Shaping a minibinder against a thioesterase domain

Our target is a thioesterase domain-containing protein from the Bacteroidota/Chlorobiota group: MNEIEQKLKIIEESLTKFKFKVSGRVKFHEVDSYSIVHNLQYFYWLEWARIEYLRQLLSRESGKISIYEFPVMSAHAEIDYFNTASFDDAYEVFTRISFIKNSSFGFENIIRLESGLLLAKASIVLVNINFKTRQPERISDEIRELVRNYEGENVLFID

We start from this 79-residue minibinder: GRITMPENLSPFHMKVNGRRFLVEILAIDGDRALARISRITPDGLRPVNEDEYPIFDLDLAVARIVLAPVAADDPSFSN

Backbone model:
């Protein structure tokens, strides 16, 4: 079994860890930039998926937390591309929080066609910041509890 | 260094299919940042771009630069 086949198997097995996805269809305009912009379009889909994930997470329970009350900055992003998508393909973006540290946390994403064809895998690390001071700020206990309740055993808390 | 920013903001890193990039925030004015993008190679940092970007969309802004069409844009695919 070669390295790429082992990587694909690991990614497929990891799908059981994901509880959240968003779905879409590739629009004609998205195809017009497809050689480089197909790859760039995946970043737009990843951003959309993260925002939708956070929106649903932060609105759980009675303590509504606005997404604007959780300002973050990117610290690391990684993406591996496997296949391209064509106009009108139905796709899915799986999203989960995989770890939380003091002020940083990580997203894992898998983008695939509804047929099961893998398009991309991504990892993004974000840092919670204080909006006024621009300093890293500890992720609140409220947000930590929301993540723990939603992700369960699939999230790693790192002190 | 080249970074004149408060020590509290770390450089941003991006990795695309094994290619690694370093993003240095040189200055911040409001919600925009002057940033330098360099490719990380075994021989050191190779400059890619230096410009102002929205600080809260930095990962997308960097992606737009490092994934820009090399020579693959065909006029027949443009609007």
């Amino acid at each position: 079994m070669n390295e790429i086949e082992q990587k694909l198997k690991i990614i497929e097995e990891s799908l059981t860890k994901f509880k959240f996805k968003v779905s879409g269809r590739v629009k004609f305009h998205e195809v017009d930039s497809y050689s480089i912009v197909h790859n760039l379009q995946y970043f737009y889909w990843l951003e959309w998926a993260r925002i939708e994930y956070l929106r649903q997470l932060l609105s759980r329970e009675s303590g509504k937390i606005s997404i604007y009350e959780f300002p973050v900055m990117s610290a690391h992003a990684e993406i591996d591309y496997f296949n391209t998508a064509s106009f009108d393909d139905a796709y899915e973006v799986f999203t989960r929080i995989s770890f939380i540290k003091n002020s940083s946390f990580g997203f894992e994403n898998i983008i695939r066609l509804e047929s099961g064809l893998l398009l991309a895998k991504a990892s993004i690390v974000l840092v919670n910041i204080n909006f006024k001071t621009r300093q890293p700020e500890r992720i609140s206990d409220e947000i930590r509890e929301l993540v723990r309740n939603y992700e369960g055993e699939n999230v790693l808390f790192i002190d | 260094g080249r970074i004149t920013m408060p020590e509290n903001l770390s450089p941003f890193h991006m990795k695309v299919n094994g290619r690694r990039f370093l993003v240095e925030i040189l200055a911040i004015d409001g919600d925009r940042a002057l940033a330098r993008i360099s490719r990380i190679t075994p021989d050191g940092l190779r400059p890619v771009n230096e410009d102002e970007y929205p600080i809260f969309d930095l990962d997308l802004a960097v992606a737009r630069i490092v994934l820009a069409p090399v020579a693959a844009d065909d006029p027949s695919f443009s609007n």

How does it sit? Its first strand pairs with the target's strand at Ala75, Ala77 and Ile79, while its helix lies against the target's Leu40, Phe43 and Tyr44. All structures and binding outcomes here are computed predictions, not observations. Every change is in the binder, and each mutant is compared with the baseline, the best design so far.

What do arginine 64 to leucine, aspartate 73 to methionine and phenylalanine 77 to arginine do to recognition? Predicted recognition suffers. The model cannot place this mutant confidently. Only Arg64 had steady contacts, touching the target's Leu40 and hydrogen-bonding to Tyr44. Leucine cannot make that bond, which may contribute. We keep the start.

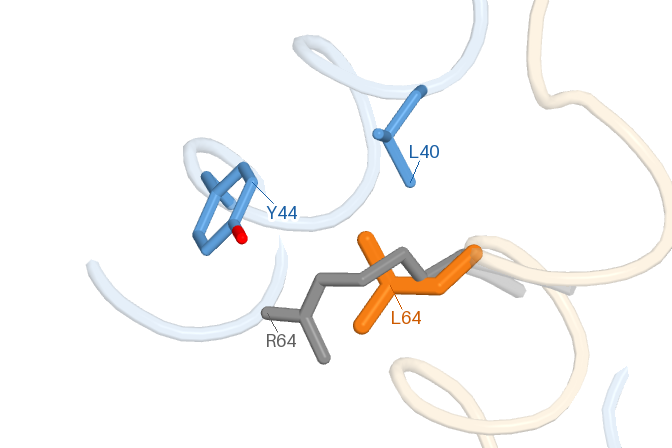
Arginine 64 to leucine near the target's Leu40 and Tyr44, with the old side chain gray, the new orange and target residues blue. Dashes in these pictures mark polar contacts in a single prediction; the text follows the consensus of the predictions, so the two can differ.

Do methionine 14 to glutamate, alanine 72 to aspartate and phenylalanine 77 to leucine give a better binder? No, it is predicted worse, with no reliable placement. Met14 rested on the target's Phe43, an aromatic surface that probably suits a charge poorly. The baseline stands.

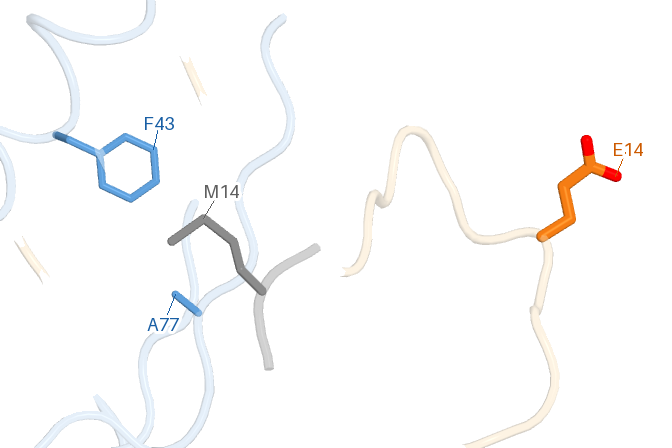
Methionine 14 to glutamate, overlaid on the baseline, near the target's Phe43 and Ala77.

Are valine 16 to arginine, aspartate 57 to glutamate and leucine 60 to arginine an improvement? No, a predicted regression, and the placement is again uncertain. Val16 touched the target's Ile79 and Tyr81, and Leu60 its Phe43 and Tyr44. Burying charges there is plausibly costly. We discard these changes.

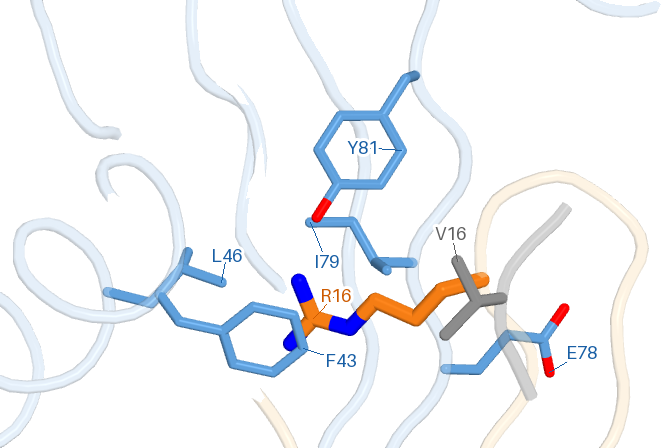
Valine 16 to arginine, overlaid on the baseline, near the target's Phe43, Ile79 and Tyr81.

How do phenylalanine 12 to methionine, asparagine 17 to aspartate and isoleucine 25 to arginine affect recognition? Predicted recognition improves. Ile25 only grazed the target's Met73, whereas arginine hydrogen-bonds to the backbone of Ser74. That may outweigh Met12 giving up the target's His76 and Ala77, and Asp17 sitting near its like-charged Asp80. This becomes the baseline.

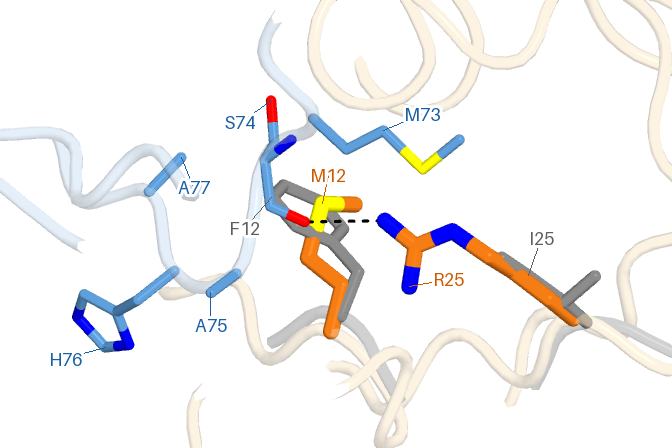
Phenylalanine 12 to methionine and isoleucine 25 to arginine beside the target's Met73 to Ala77.

Is the mutant with arginine 2 to lysine, glutamate 7 to arginine and arginine 64 to asparagine the better binder? No, it is predicted far worse. The shorter Asn64 still touches the target's Leu40 but misses Tyr44, and the binder's Ile55 and Phe56 lose contacts too. The damage may therefore extend beyond the changed sites. We keep the baseline.

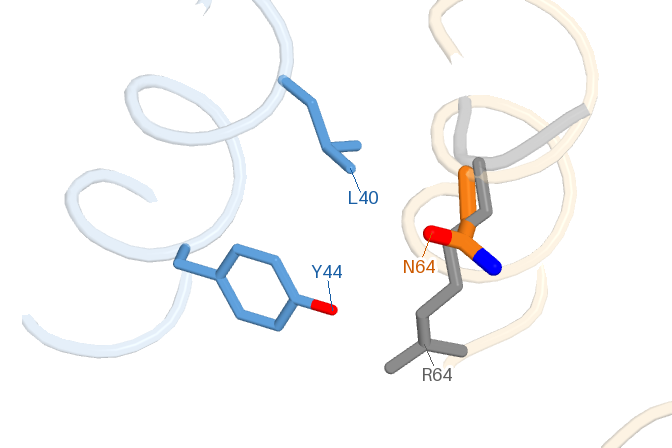
Arginine 64 to asparagine near the target's Leu40 and Tyr44.

Do lysine 15 to glutamate, aspartate 17 to threonine and arginine 25 to histidine improve binding? No, the model predicts a large regression and finds no convincing arrangement. Lys15 lay against the target's Glu78, which could repel glutamate, and histidine may be too short to reach Ser74. None is kept.

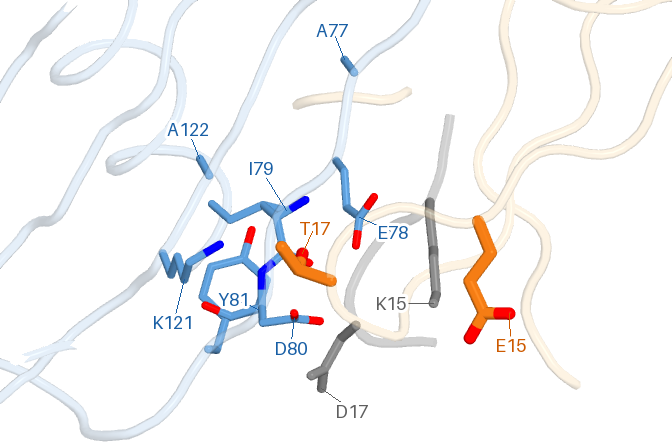
Lysine 15 to glutamate and aspartate 17 to threonine, overlaid on the baseline, along the target's Ala77 to Tyr81.

What about aspartate 59 to methionine with leucine 67 to glutamate? Predicted recognition improves. Position 59 gives up a salt bridge with the target's Arg50, and methionine lies against Ser74, Ala77 and Ile124, suggesting this spot welcomes a nonpolar chain. Glu67 leaves the target's Phe43 but hydrogen-bonds to Tyr81. Either could be responsible, and both go forward.

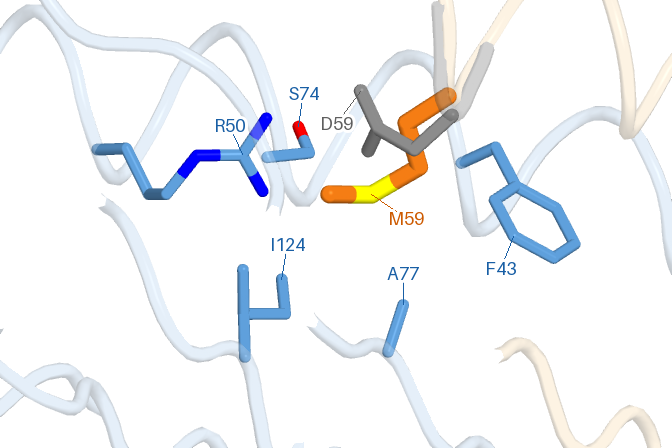
Aspartate 59 to methionine among the target's Phe43, Arg50, Ser74, Ala77 and Ile124.

Do aspartate 17 to asparagine, alanine 61 to glycine and glutamate 67 to leucine make a better binder? No, it is predicted worse. Leu67 trades the hydrogen bond to the target's Tyr81 for contact with Asn39 and Phe43, while the binder's Val16 and Leu60 slip off Phe43. Those losses may matter, though no single change can be blamed. The baseline holds.

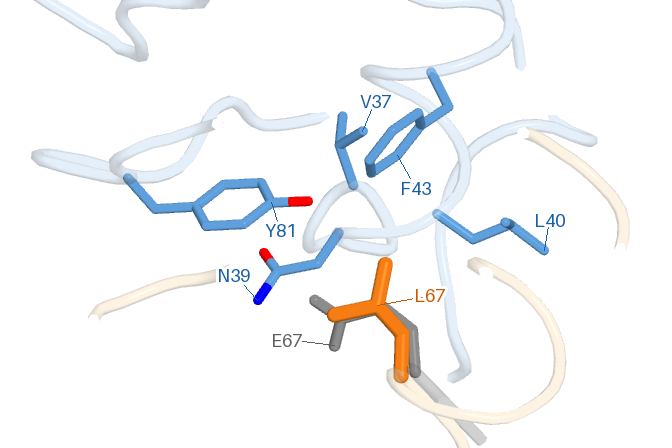
Glutamate 67 to leucine near the target's Asn39, Leu40, Phe43 and Tyr81.

Are methionine 12 to glutamate, histidine 13 to threonine and phenylalanine 56 to leucine an improvement? No, a large predicted regression. Glu12 and Thr13 add hydrogen bonds to the target's Ser74 and His76. But Phe56 covered a patch including the target's Val72, Ile129 and Phe131, where the smaller leucine holds nothing steadily. That loss probably outweighs the bonds, and we drop the mutant.

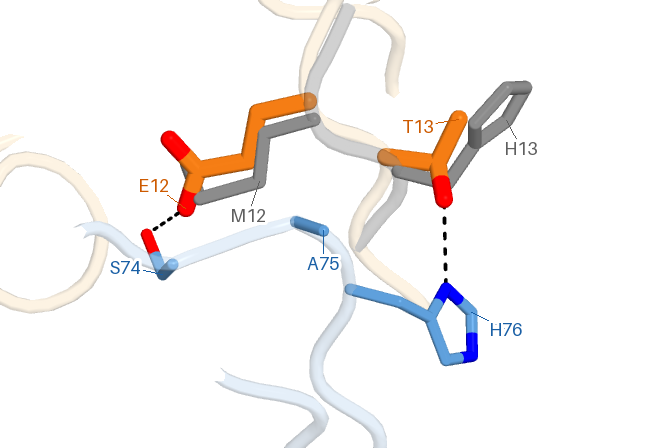
Methionine 12 to glutamate and histidine 13 to threonine beside the target's Ser74, Ala75 and His76.

How does recognition respond to valine 62 to alanine, glutamate 67 to leucine and proline 69 to glutamate? It is predicted to improve. This time Leu67 reaches the target's Tyr81 as well as Asn39, Leu40 and Phe43. Positions 62 and 69 make no steady contact, but may alter how the helix settles. We adopt all three.

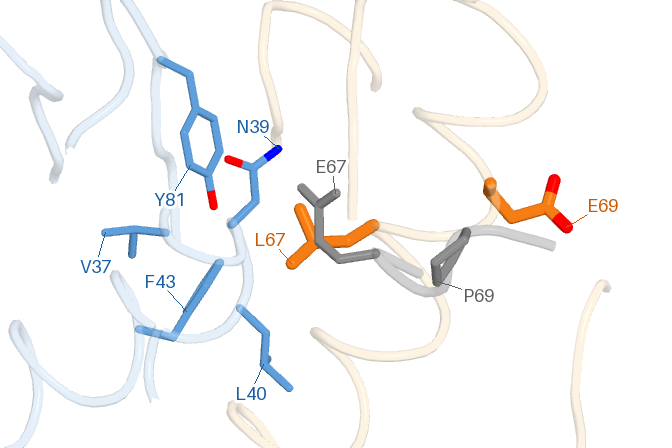
Glutamate 67 to leucine and proline 69 to glutamate, with the target's Asn39, Leu40, Phe43 and Tyr81.

Is the mutant with methionine 12 to alanine, lysine 15 to glutamate and leucine 67 to threonine better? No, it is predicted far worse. Ala12 retains only the target's Ala75, and Thr67 only Phe43. Glu15 keeps its backbone pairing but faces the target's negative Glu78. Lost packing and repulsion probably combine, so the baseline stays.

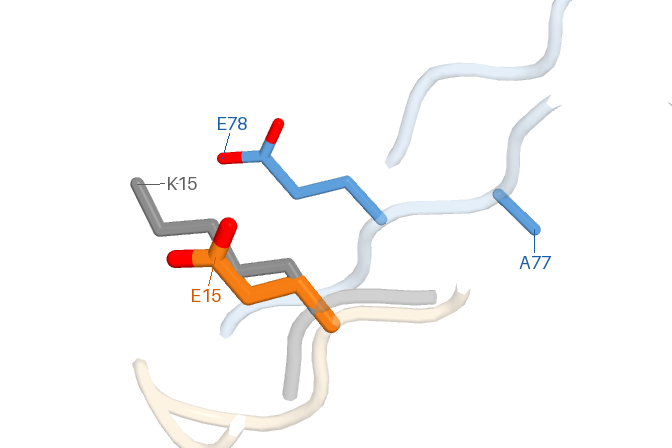
Lysine 15 to glutamate beside the target's Ala77 and Glu78.

Do aspartate 17 to phenylalanine and serine 78 to histidine improve binding? No, predicted binding is neither better nor worse. Phe17 loses hydrogen bonds to the target's Ile79 and Tyr81, but escapes the repulsion from Asp80 and leans on Asn39 and Tyr81. His78 loses a backbone bond to that Asn39. Gains and losses perhaps cancel, and we keep the baseline.

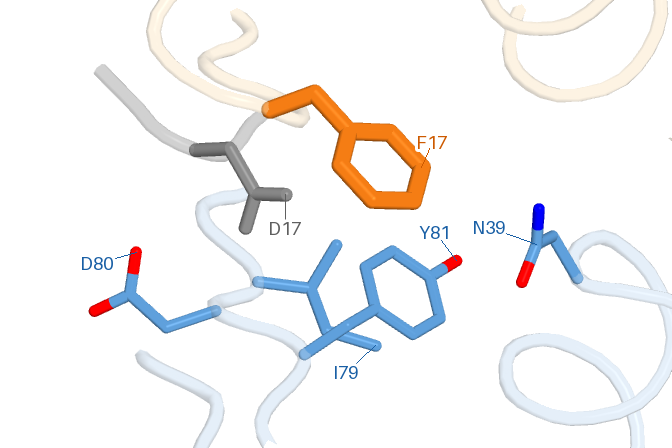
Aspartate 17 to phenylalanine near the target's Asn39, Ile79, Asp80 and Tyr81.

What is the effect of valine 16 to tyrosine, aspartate 17 to proline and arginine 64 to glutamate? Predicted recognition suffers badly, and no dependable complex emerges. Asp17 paired with the backbone of the target's Ile79, and proline, lacking an amide hydrogen, may disrupt that pairing. Tyrosine could also crowd the space valine filled. We discard the mutant.

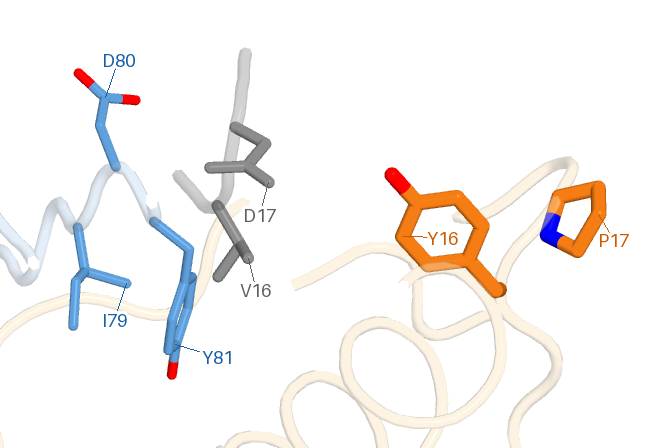
Valine 16 to tyrosine and aspartate 17 to proline, overlaid on the baseline, near the target's Ile79, Asp80 and Tyr81.

Do leucine 9 to valine, aspartate 17 to asparagine and alanine 61 to glycine give a better binder? Yes, it is predicted better. Asn17 keeps aspartate's hydrogen bonds without a negative charge beside the target's Asp80. Val9 leaves the target's Met73 and brushes Arg134 and Pro136, while Gly61 has no steady contact. Charge relief may help, but the same changes at 17 and 61 appeared in a losing mutant, so context seems to matter. This is the new baseline.

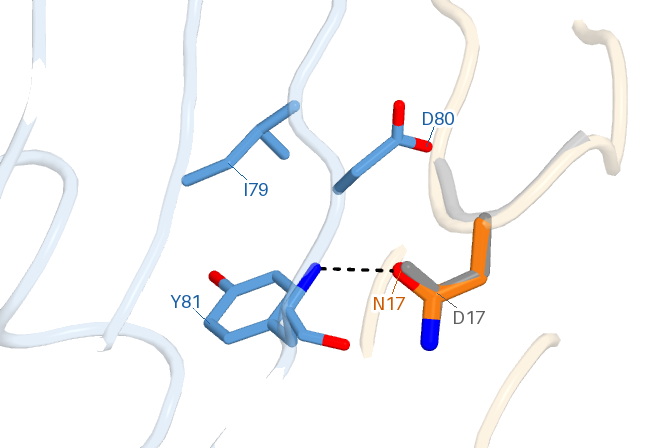
Aspartate 17 to asparagine beside the target's Ile79, Asp80 and Tyr81.

Are proline 6 to aspartate and methionine 12 to phenylalanine an improvement? No, predicted binding is about the same. Phe12 regains the target's His76 and Ala77, while the binder's Met14 loses Ala77 and position 6 lets go of the target's Gln135. It looks like an even trade, so the baseline remains.

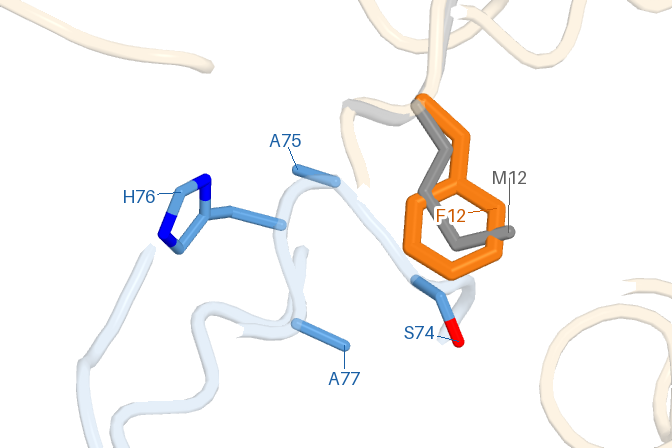
Methionine 12 to phenylalanine along the target's Ser74 to Ala77.

How do methionine 59 to glutamate and leucine 60 to asparagine affect recognition? Predicted recognition suffers greatly. Glu59 forms a salt bridge with the target's Arg50, and Asn60 hydrogen-bonds to Glu47, yet both abandon Phe43. Polar bonds apparently cannot repay the lost nonpolar cover. We keep the baseline.

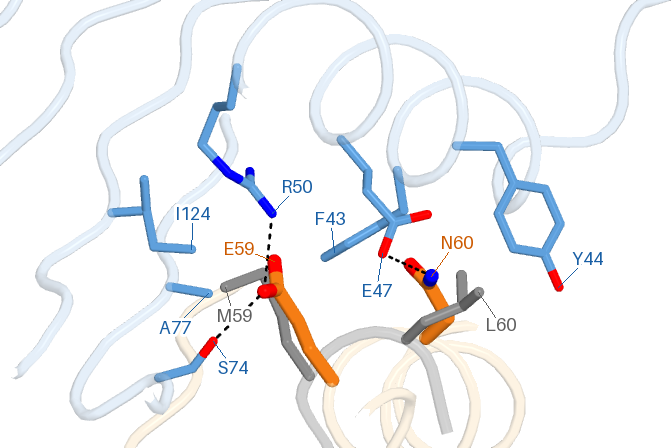
Methionine 59 to glutamate and leucine 60 to asparagine near the target's Phe43, Tyr44, Glu47 and Arg50.

The best design is therefore the baseline reached with Val9, Asn17 and Gly61. It also carries Met12, Arg25, Met59, Ala62 and Glu69, has a confidently modelled interface, and is predicted to bind far better than the start: GRITMPENVSPMHMKVNGRRFLVERLAIDGDRALARISRITPDGLRPVNEDEYPIFDLMLGAARIVLAEVAADDPSFSN

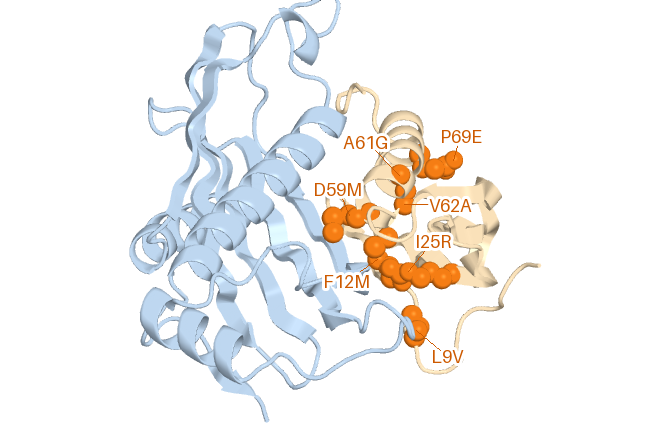
The final complex, with the target pale blue, the binder pale orange and side chains that differ from the start as orange spheres.

So what does this target want? The predictions favor a strand whose positions 13, 15 and 17 pair with the target's Ala75, Ala77 and Ile79, with lysine at 15 facing Glu78 and, tentatively, neutral asparagine at 17 beside Asp80. They favor nonpolar binder residues at 14, 16, 59, 60 and 67 around the target's Phe43 and Tyr81, although glutamate is tolerated at 67. The binder also seems best served by methionine or phenylalanine at 12, an aromatic ring at 56, and arginines at 25 and 64, reaching the target's Ser74 and Leu40.

They argue against glutamate at 15, proline in the paired strand, smaller side chains at 56, and polar replacements at 14, 16, 59 and 60, even ones offering a salt bridge. Since the changes always came in groups, each preference remains an inference.